Side-chain replacements in a minibinder against a YdhG-like protein

The target was a YdhG-like domain-containing protein from Bacteroidota.

Target sequence: MAKNKTQETDKSVYQFLDEFVDDEAKREDSKILINLMSDVSGYDAKMWGPSIVGFGSYHYVYESGREGDAPIIAFSPRKAAFSLYVFRGNKEESTLLPRLGKFKMEKGCIYVKKVADIDLNILSEILRNTIRLTLEQYPPRTDII

Starting binder sequence: MKKKLSIKEQIEAIERIDELRMSLFEAGFSEKEISKIIGKEIAKLEDRIDFLWLLFPEYYPFN

A model of the two together, with the target as the first chain:
Amino acid sequence: MAKNKTQETDKSVYQFLDEFVDDEAKREDSKILINLMSDVSGYDAKMWGPSIVGFGSYHYVYESGREGDAPIIAFSPRKAAFSLYVFRGNKEESTLLPRLGKFKMEKGCIYVKKVADIDLNILSEILRNTIRLTLEQYPPRTDII
Amino acid sequence: MKKKLSIKEQIEAIERIDELRMSLFEAGFSEKEISKIIGKEIAKLEDRIDFLWLLFPEYYPFN
């Protein structure tokens, strides 16, 4: 009964890649990122909105009272580059970023033209750090009993 | 409340925003000018694109 959920999520993401990511190299890089982020996080890939491939979820509440759900880590295969949503802006990340490779950074994310431009071992360390910090700030509900 | 765009329309709108930003940069607009122009275009898409704030986080500083 529940065994179809993971495959439905995976198929939805791969259907998105097939339909909306025209470039074969970018589709292959997307698969590399899916495998990496799934391995590091333990979550299956899920679509968030029109083009964000996300892993895990957390619930945020801002000071304004605005609240919602967001993926713990994610990427979006934009036409010009991958947007990587992997940054929490702490001291540990700042020591890893110089070793990551070739990327552009803006508020809230990192832009990478192709996976070969970055060191996947360094990216994995950034991802693990972000997962840990996100779950410390937004712990999952633990009152299951 | 405005009708949500189809997935294809949402992707096309995101691409148009990205292309406009690039065009403004190449035309010599400052980052401040680009941010103002792009912010207005993003605001037109409120409630029409899912997770707009995540797609363009530089225009949605954390509250």

All structures and changes in binding described here came from prediction, not from measurement.

The first variant replaced I with D at binder position 7, in the first helix, where isoleucine lay against target F20 and P50. It was disfavored by the calculation, and the starting design remained the incumbent. Aspartate lost F20 and only grazed P50, probably because a short, charged side chain suits this nonpolar patch poorly.

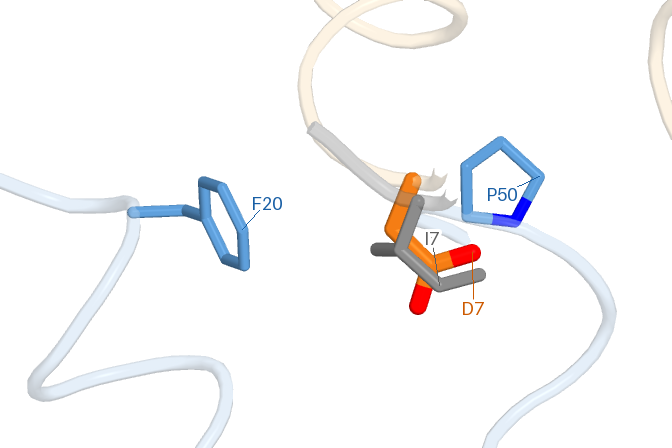
I to D at position 7 beside target F20 and P50, with the old side chain gray, the new one orange and target residues blue. These views use one predicted model apiece and draw its polar contacts as dashes; the text counts only contacts that most of the models share.

The next variant combined E to D at helix position 15 with D to E at loop position 50. The former residue had brushed target K79, the latter target G49 and P50. Predicted binding was essentially unchanged, and neither replacement was kept. D15 rested more fully on K79 while E50 stayed peripheral, and both preserved the original charge.

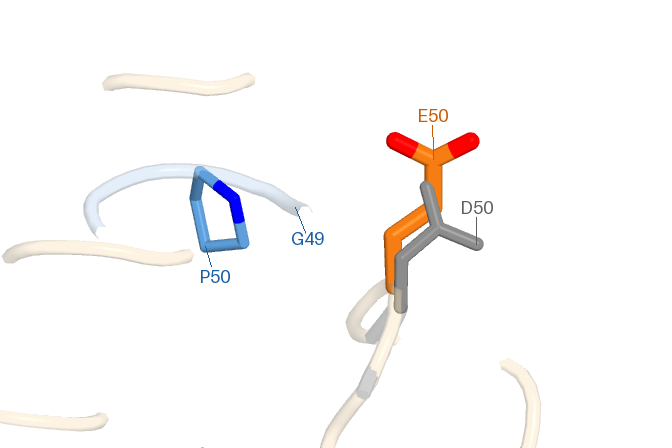
D to E at position 50, with target G49 and P50.

I to T at position 14 came with R to K at position 21. These helix residues had leaned on target R78 and skimmed target E106 and Y111, respectively. The calculation showed no preference, so the incumbent stood. Threonine still met R78 and lysine formed a salt bridge with E106, suggesting some latitude at both sites.

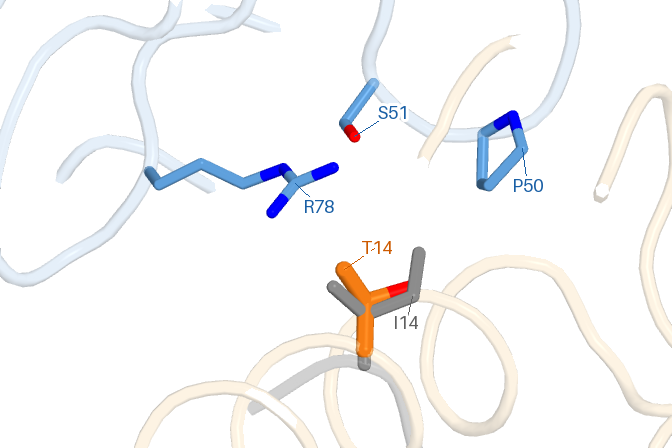
I to T at position 14, with target P50, S51 and R78.

E to K at position 15 reversed the charge of the residue brushing target K79. The modelled interaction stayed about as strong, and glutamate was retained. Lysine hydrogen-bonded to the backbone of target F20, but binder I7 lost its contacts, so gains and losses may have cancelled.

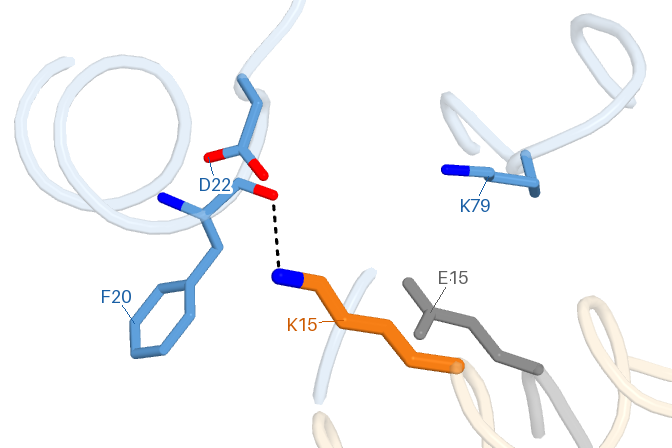
E to K at position 15, with target F20, D22 and K79.

E to Q at position 58 altered a loop residue that hydrogen-bonded to target Y111 while sitting near the similarly charged target E106. This replacement was predicted to stabilize the complex, and the variant became the incumbent. Glutamine kept the hydrogen bond and settled against target K107 and C109. The neutral amide probably relieved repulsion while preserving the reach of glutamate.

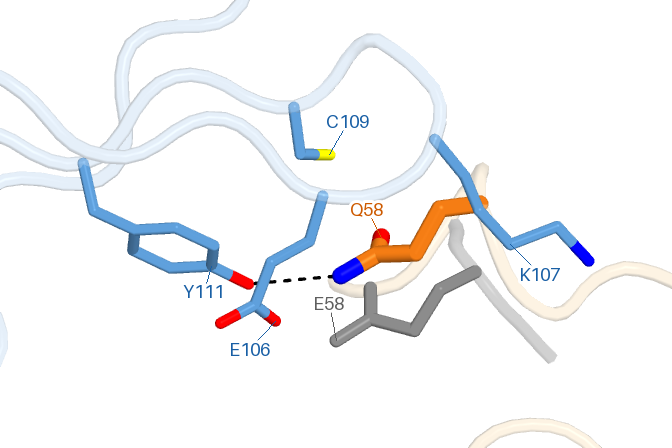
E to Q at position 58, with target E106, K107, C109 and Y111.

I to L at position 14 was paired with L to I at loop position 54, whose residues touched target R78 and P71, respectively. The pair was computed to be unfavorable and was dropped. L14 kept R78 and I54 met target I52, A70 and P71, but binder I7 and K8 lost target F20. Altered branching may have disturbed the helix's seating, though neither replacement was tested alone.

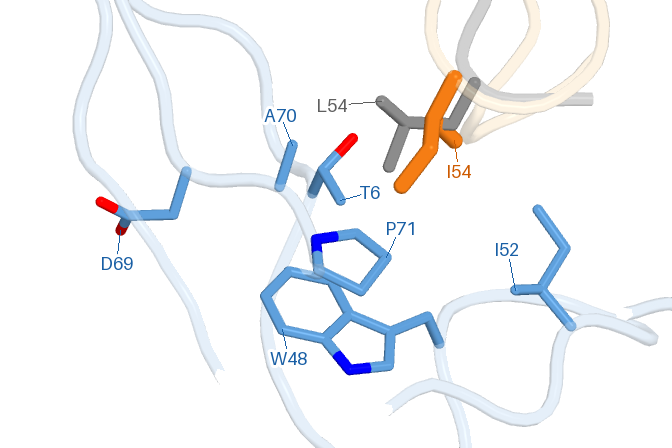
L to I at position 54, with target W48, I52, A70 and P71.

M to L at helix position 22 was then combined with D to E at position 50. Methionine had rested on target A80, and aspartate had grazed target G49 and P50. The calculation favored this variant, and both replacements were carried forward. Leucine made less contact with A80, E50 lay against G49, and binder Q58 gained a hydrogen bond to target E106. These modest changes did not reveal which replacement mattered.

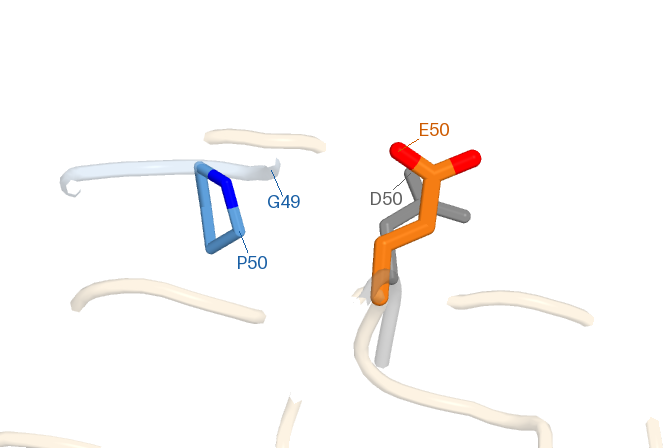
D to E at position 50, with target G49 and P50.

L to Y at position 55 enlarged a loop residue that nestled against target P50 and I52 and made backbone hydrogen bonds to target R78 and Y85. The modelled interaction got weaker, so leucine stayed. Tyrosine hydrogen-bonded to the target backbone at W48, S51 and I52, but the bond to R78 disappeared. Accommodating the ring probably cost more than the new bonds returned.

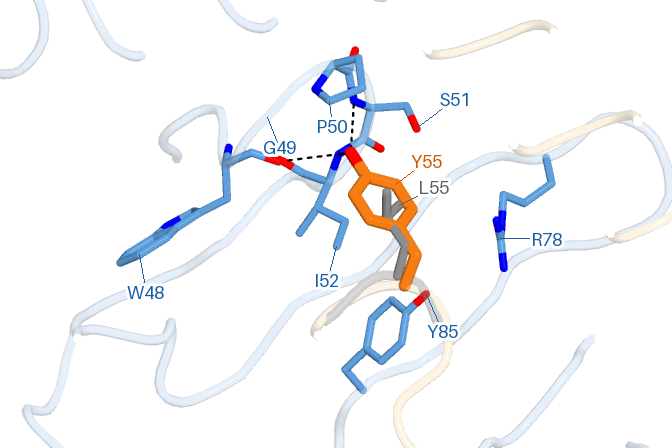
L to Y at position 55, with target W48, P50, S51, I52, R78 and Y85.

E to Y at position 15 accompanied E to H at position 50. In the incumbent, E15 touched target K79 and hydrogen-bonded to its backbone, while E50 touched target G49. The pair was computed to be neutral and was not adopted. Tyrosine lay along target R78 and K79, and histidine met target T6 and G49. New salt bridges elsewhere may have offset nonpolar contacts lost by binder L54 and L55.

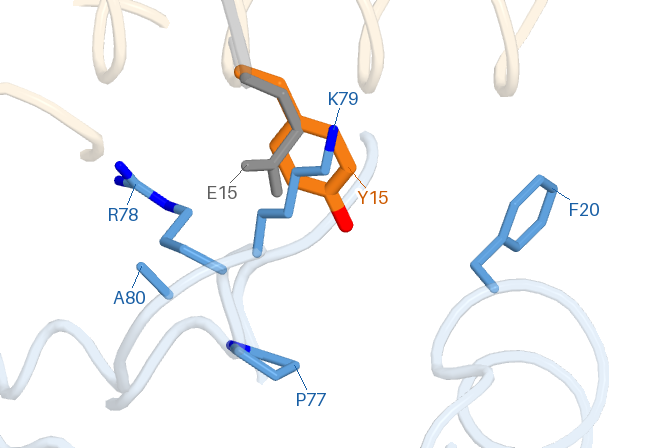
E to Y at position 15, with target R78, K79 and A80.

L to F at position 55 placed a ring without a hydroxyl where leucine met target P50 and I52. The variant was expected to be a weaker binder and was set aside. Phenylalanine kept those contacts and added target S51 but, like tyrosine, lost the backbone bond to target R78. This pointed to ring size or shape as the difficulty.

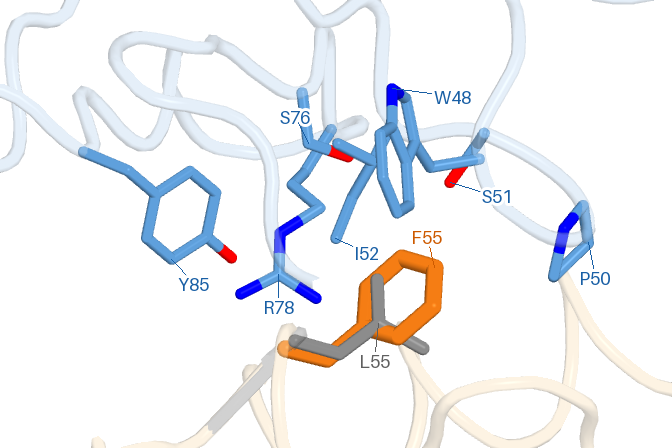
L to F at position 55, with target P50, S51, I52, R78 and Y85.

Q to E at helix position 10 was joined by F to M at loop position 56. Glutamine had rested on target P50, and phenylalanine had just reached target R78. Together they were predicted to destabilize the complex, and neither was kept. The binder shifted, E10 had no stable partner, and M56 remained marginal. A charge beside the nonpolar P50 may have been costly, although the loop replacement could also have contributed.

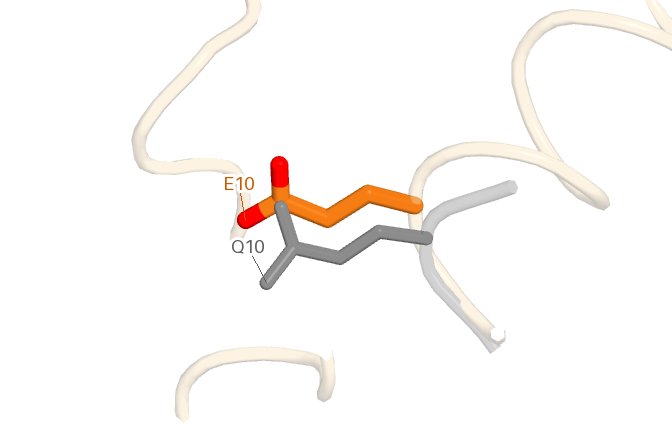
Q to E at position 10, with the old binder laid onto the new pose and no target residue near enough to draw.

Another variant made Q to Y at position 10 and L to H at position 55. Both old residues touched target P50, and leucine also met target I52. The calculation strongly disfavored it, leaving the incumbent in place. Y10 kept P50, whereas H55 lost it and hydrogen-bonded to target S51 as the binder moved. A polar ring plausibly fitted the leucine site badly, but its effect could not be separated from that of Y10.

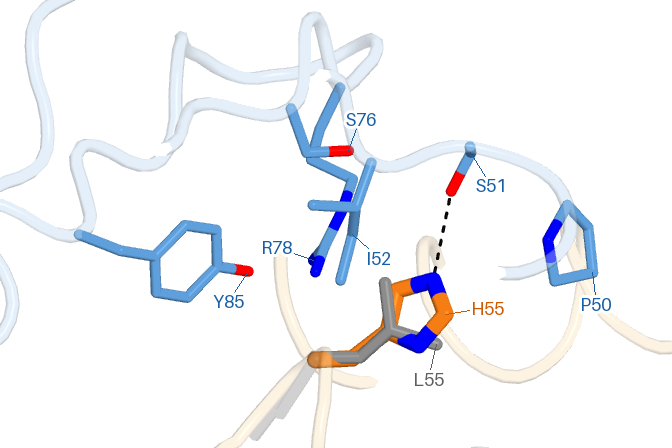
L to H at position 55, with target P50, S51, I52, R78 and Y85.

R to P at position 21 replaced a residue that formed a salt bridge with target E106 and lay against target Y111. The modelled interaction became far weaker, and arginine was retained. The binder could not be placed reliably, so its new contacts were unknown. Proline lacks both the positive charge and a backbone amide hydrogen, and it probably disrupted the helix.

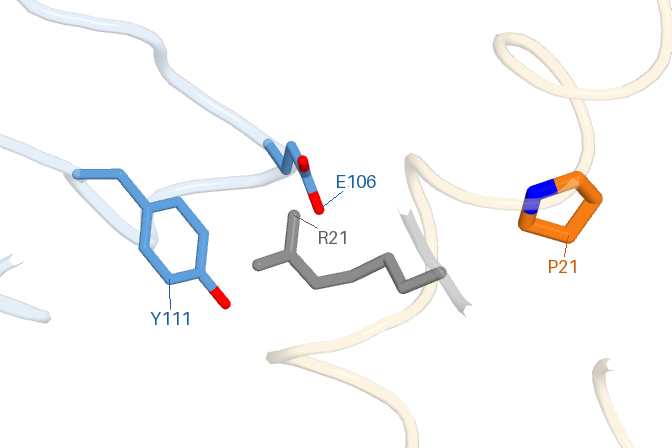
R to P at position 21, laid onto the incumbent's pose, with target E106 and Y111.

E to F at position 15 came with F to M at loop position 62. Glutamate had bonded to the backbone of target K79, and phenylalanine had touched target Y62. The combination was computed to be highly unfavorable and was discarded. The binder shifted, F15 met target R78 and K79 without the hydrogen bond, and M62 found no lasting contact. Since an earlier variant had tolerated tyrosine at position 15, losing the aromatic contact with Y62 seemed the likelier cause.

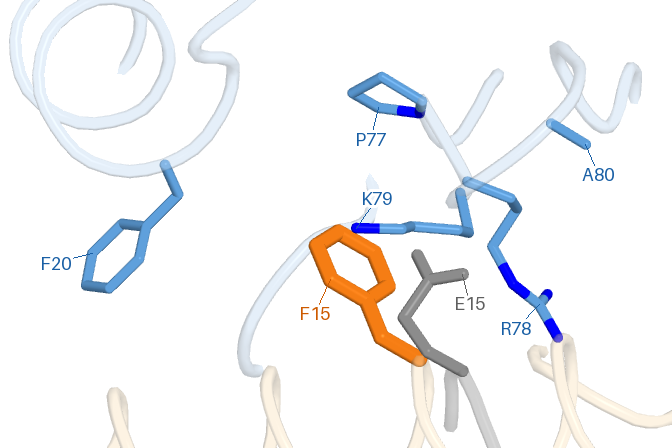
E to F at position 15, with target R78, K79 and A80.

E to D at position 15, beside target K79, was combined with Q to E at position 58, where glutamine hydrogen-bonded to target E106 and Y111. This variant was expected to be a weaker binder, and the incumbent stood. D15 lost the backbone bond to K79, and E58 again put negative charge near E106. Renewed repulsion was consistent with the earlier single replacement at position 58.

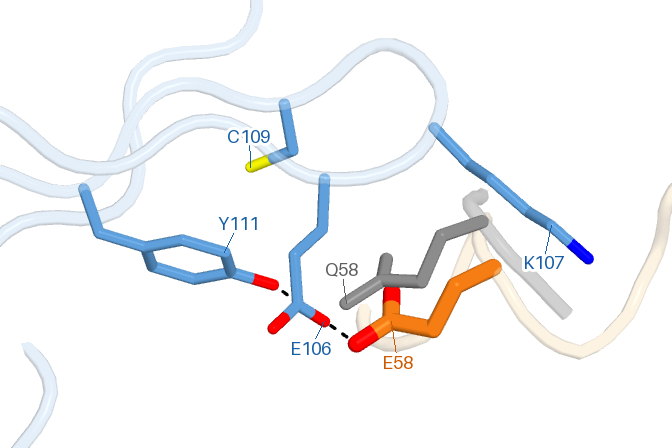
Q to E at position 58, with target E106, K107, C109 and Y111.

D to P at position 18 changed the helix residue that formed a salt bridge with target R78. It was predicted to destabilize the complex greatly and was rejected. Proline scarcely reached R78, which paired with binder E15 instead. The lost aspartate and a distorted helix probably both contributed.

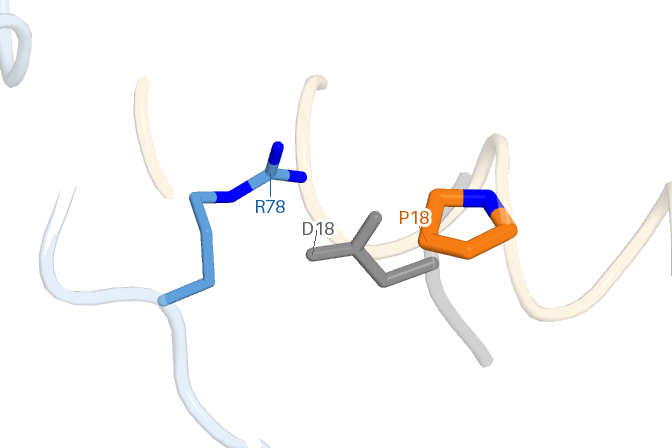
D to P at position 18, with target R78.

F to K at helix position 25 was paired with F to W at position 62. The phenylalanines had touched target E106 and Y62, respectively. The modelled interaction got stronger, and both replacements were kept. Lysine only skimmed E106, while tryptophan spanned target Y62 and R66, and binder Q58 gained a backbone hydrogen bond with target K107. The broader ring, the positive charge near E106, or both may have helped.

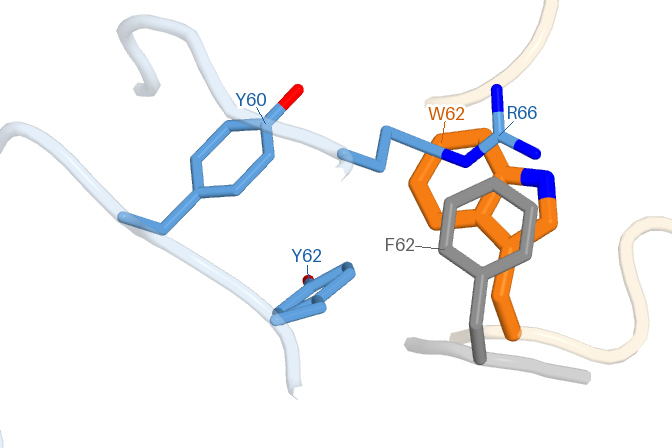
F to W at position 62, with target Y60, Y62 and R66.

This variant was the best overall and was expected to be a far stronger binder than the starting design. It carried M to L at position 22, F to K at 25, D to E at 50, E to Q at 58 and F to W at 62.

Final binder sequence: MKKKLSIKEQIEAIERIDELRLSLKEAGFSEKEISKIIGKEIAKLEDRIEFLWLLFPQYYPWN

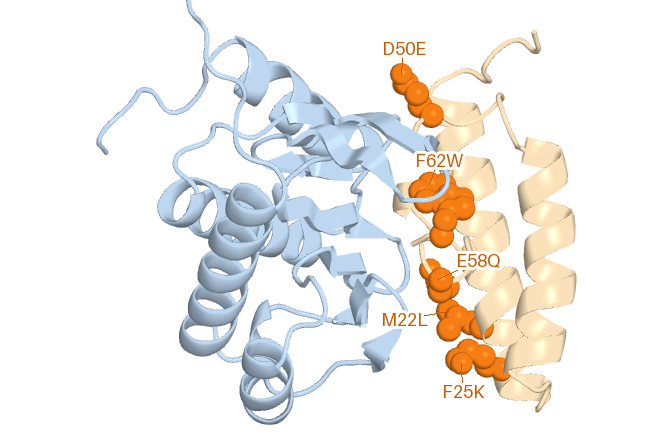
The final complex, with the target pale blue, the binder pale orange and side chains that differ from the start as orange spheres.

Against this target, the predictions favored a helix offering nonpolar I7 and I11 to target F20 and P50, with D18 and R21 supplying opposite charges to target R78 and E106. In the binder's loop, F51, W53, L54 and P57 covered a largely nonpolar surface that included target W48, Y60, I52 and Y85. The preferred designs had leucine at position 55, a neutral hydrogen-bonding side chain at 58 and a large aromatic one at 62, although that last preference rested on paired replacements. The predictions argued against aspartate at position 7, rings at 55, negative charge at 58 and proline at helix positions 18 and 21.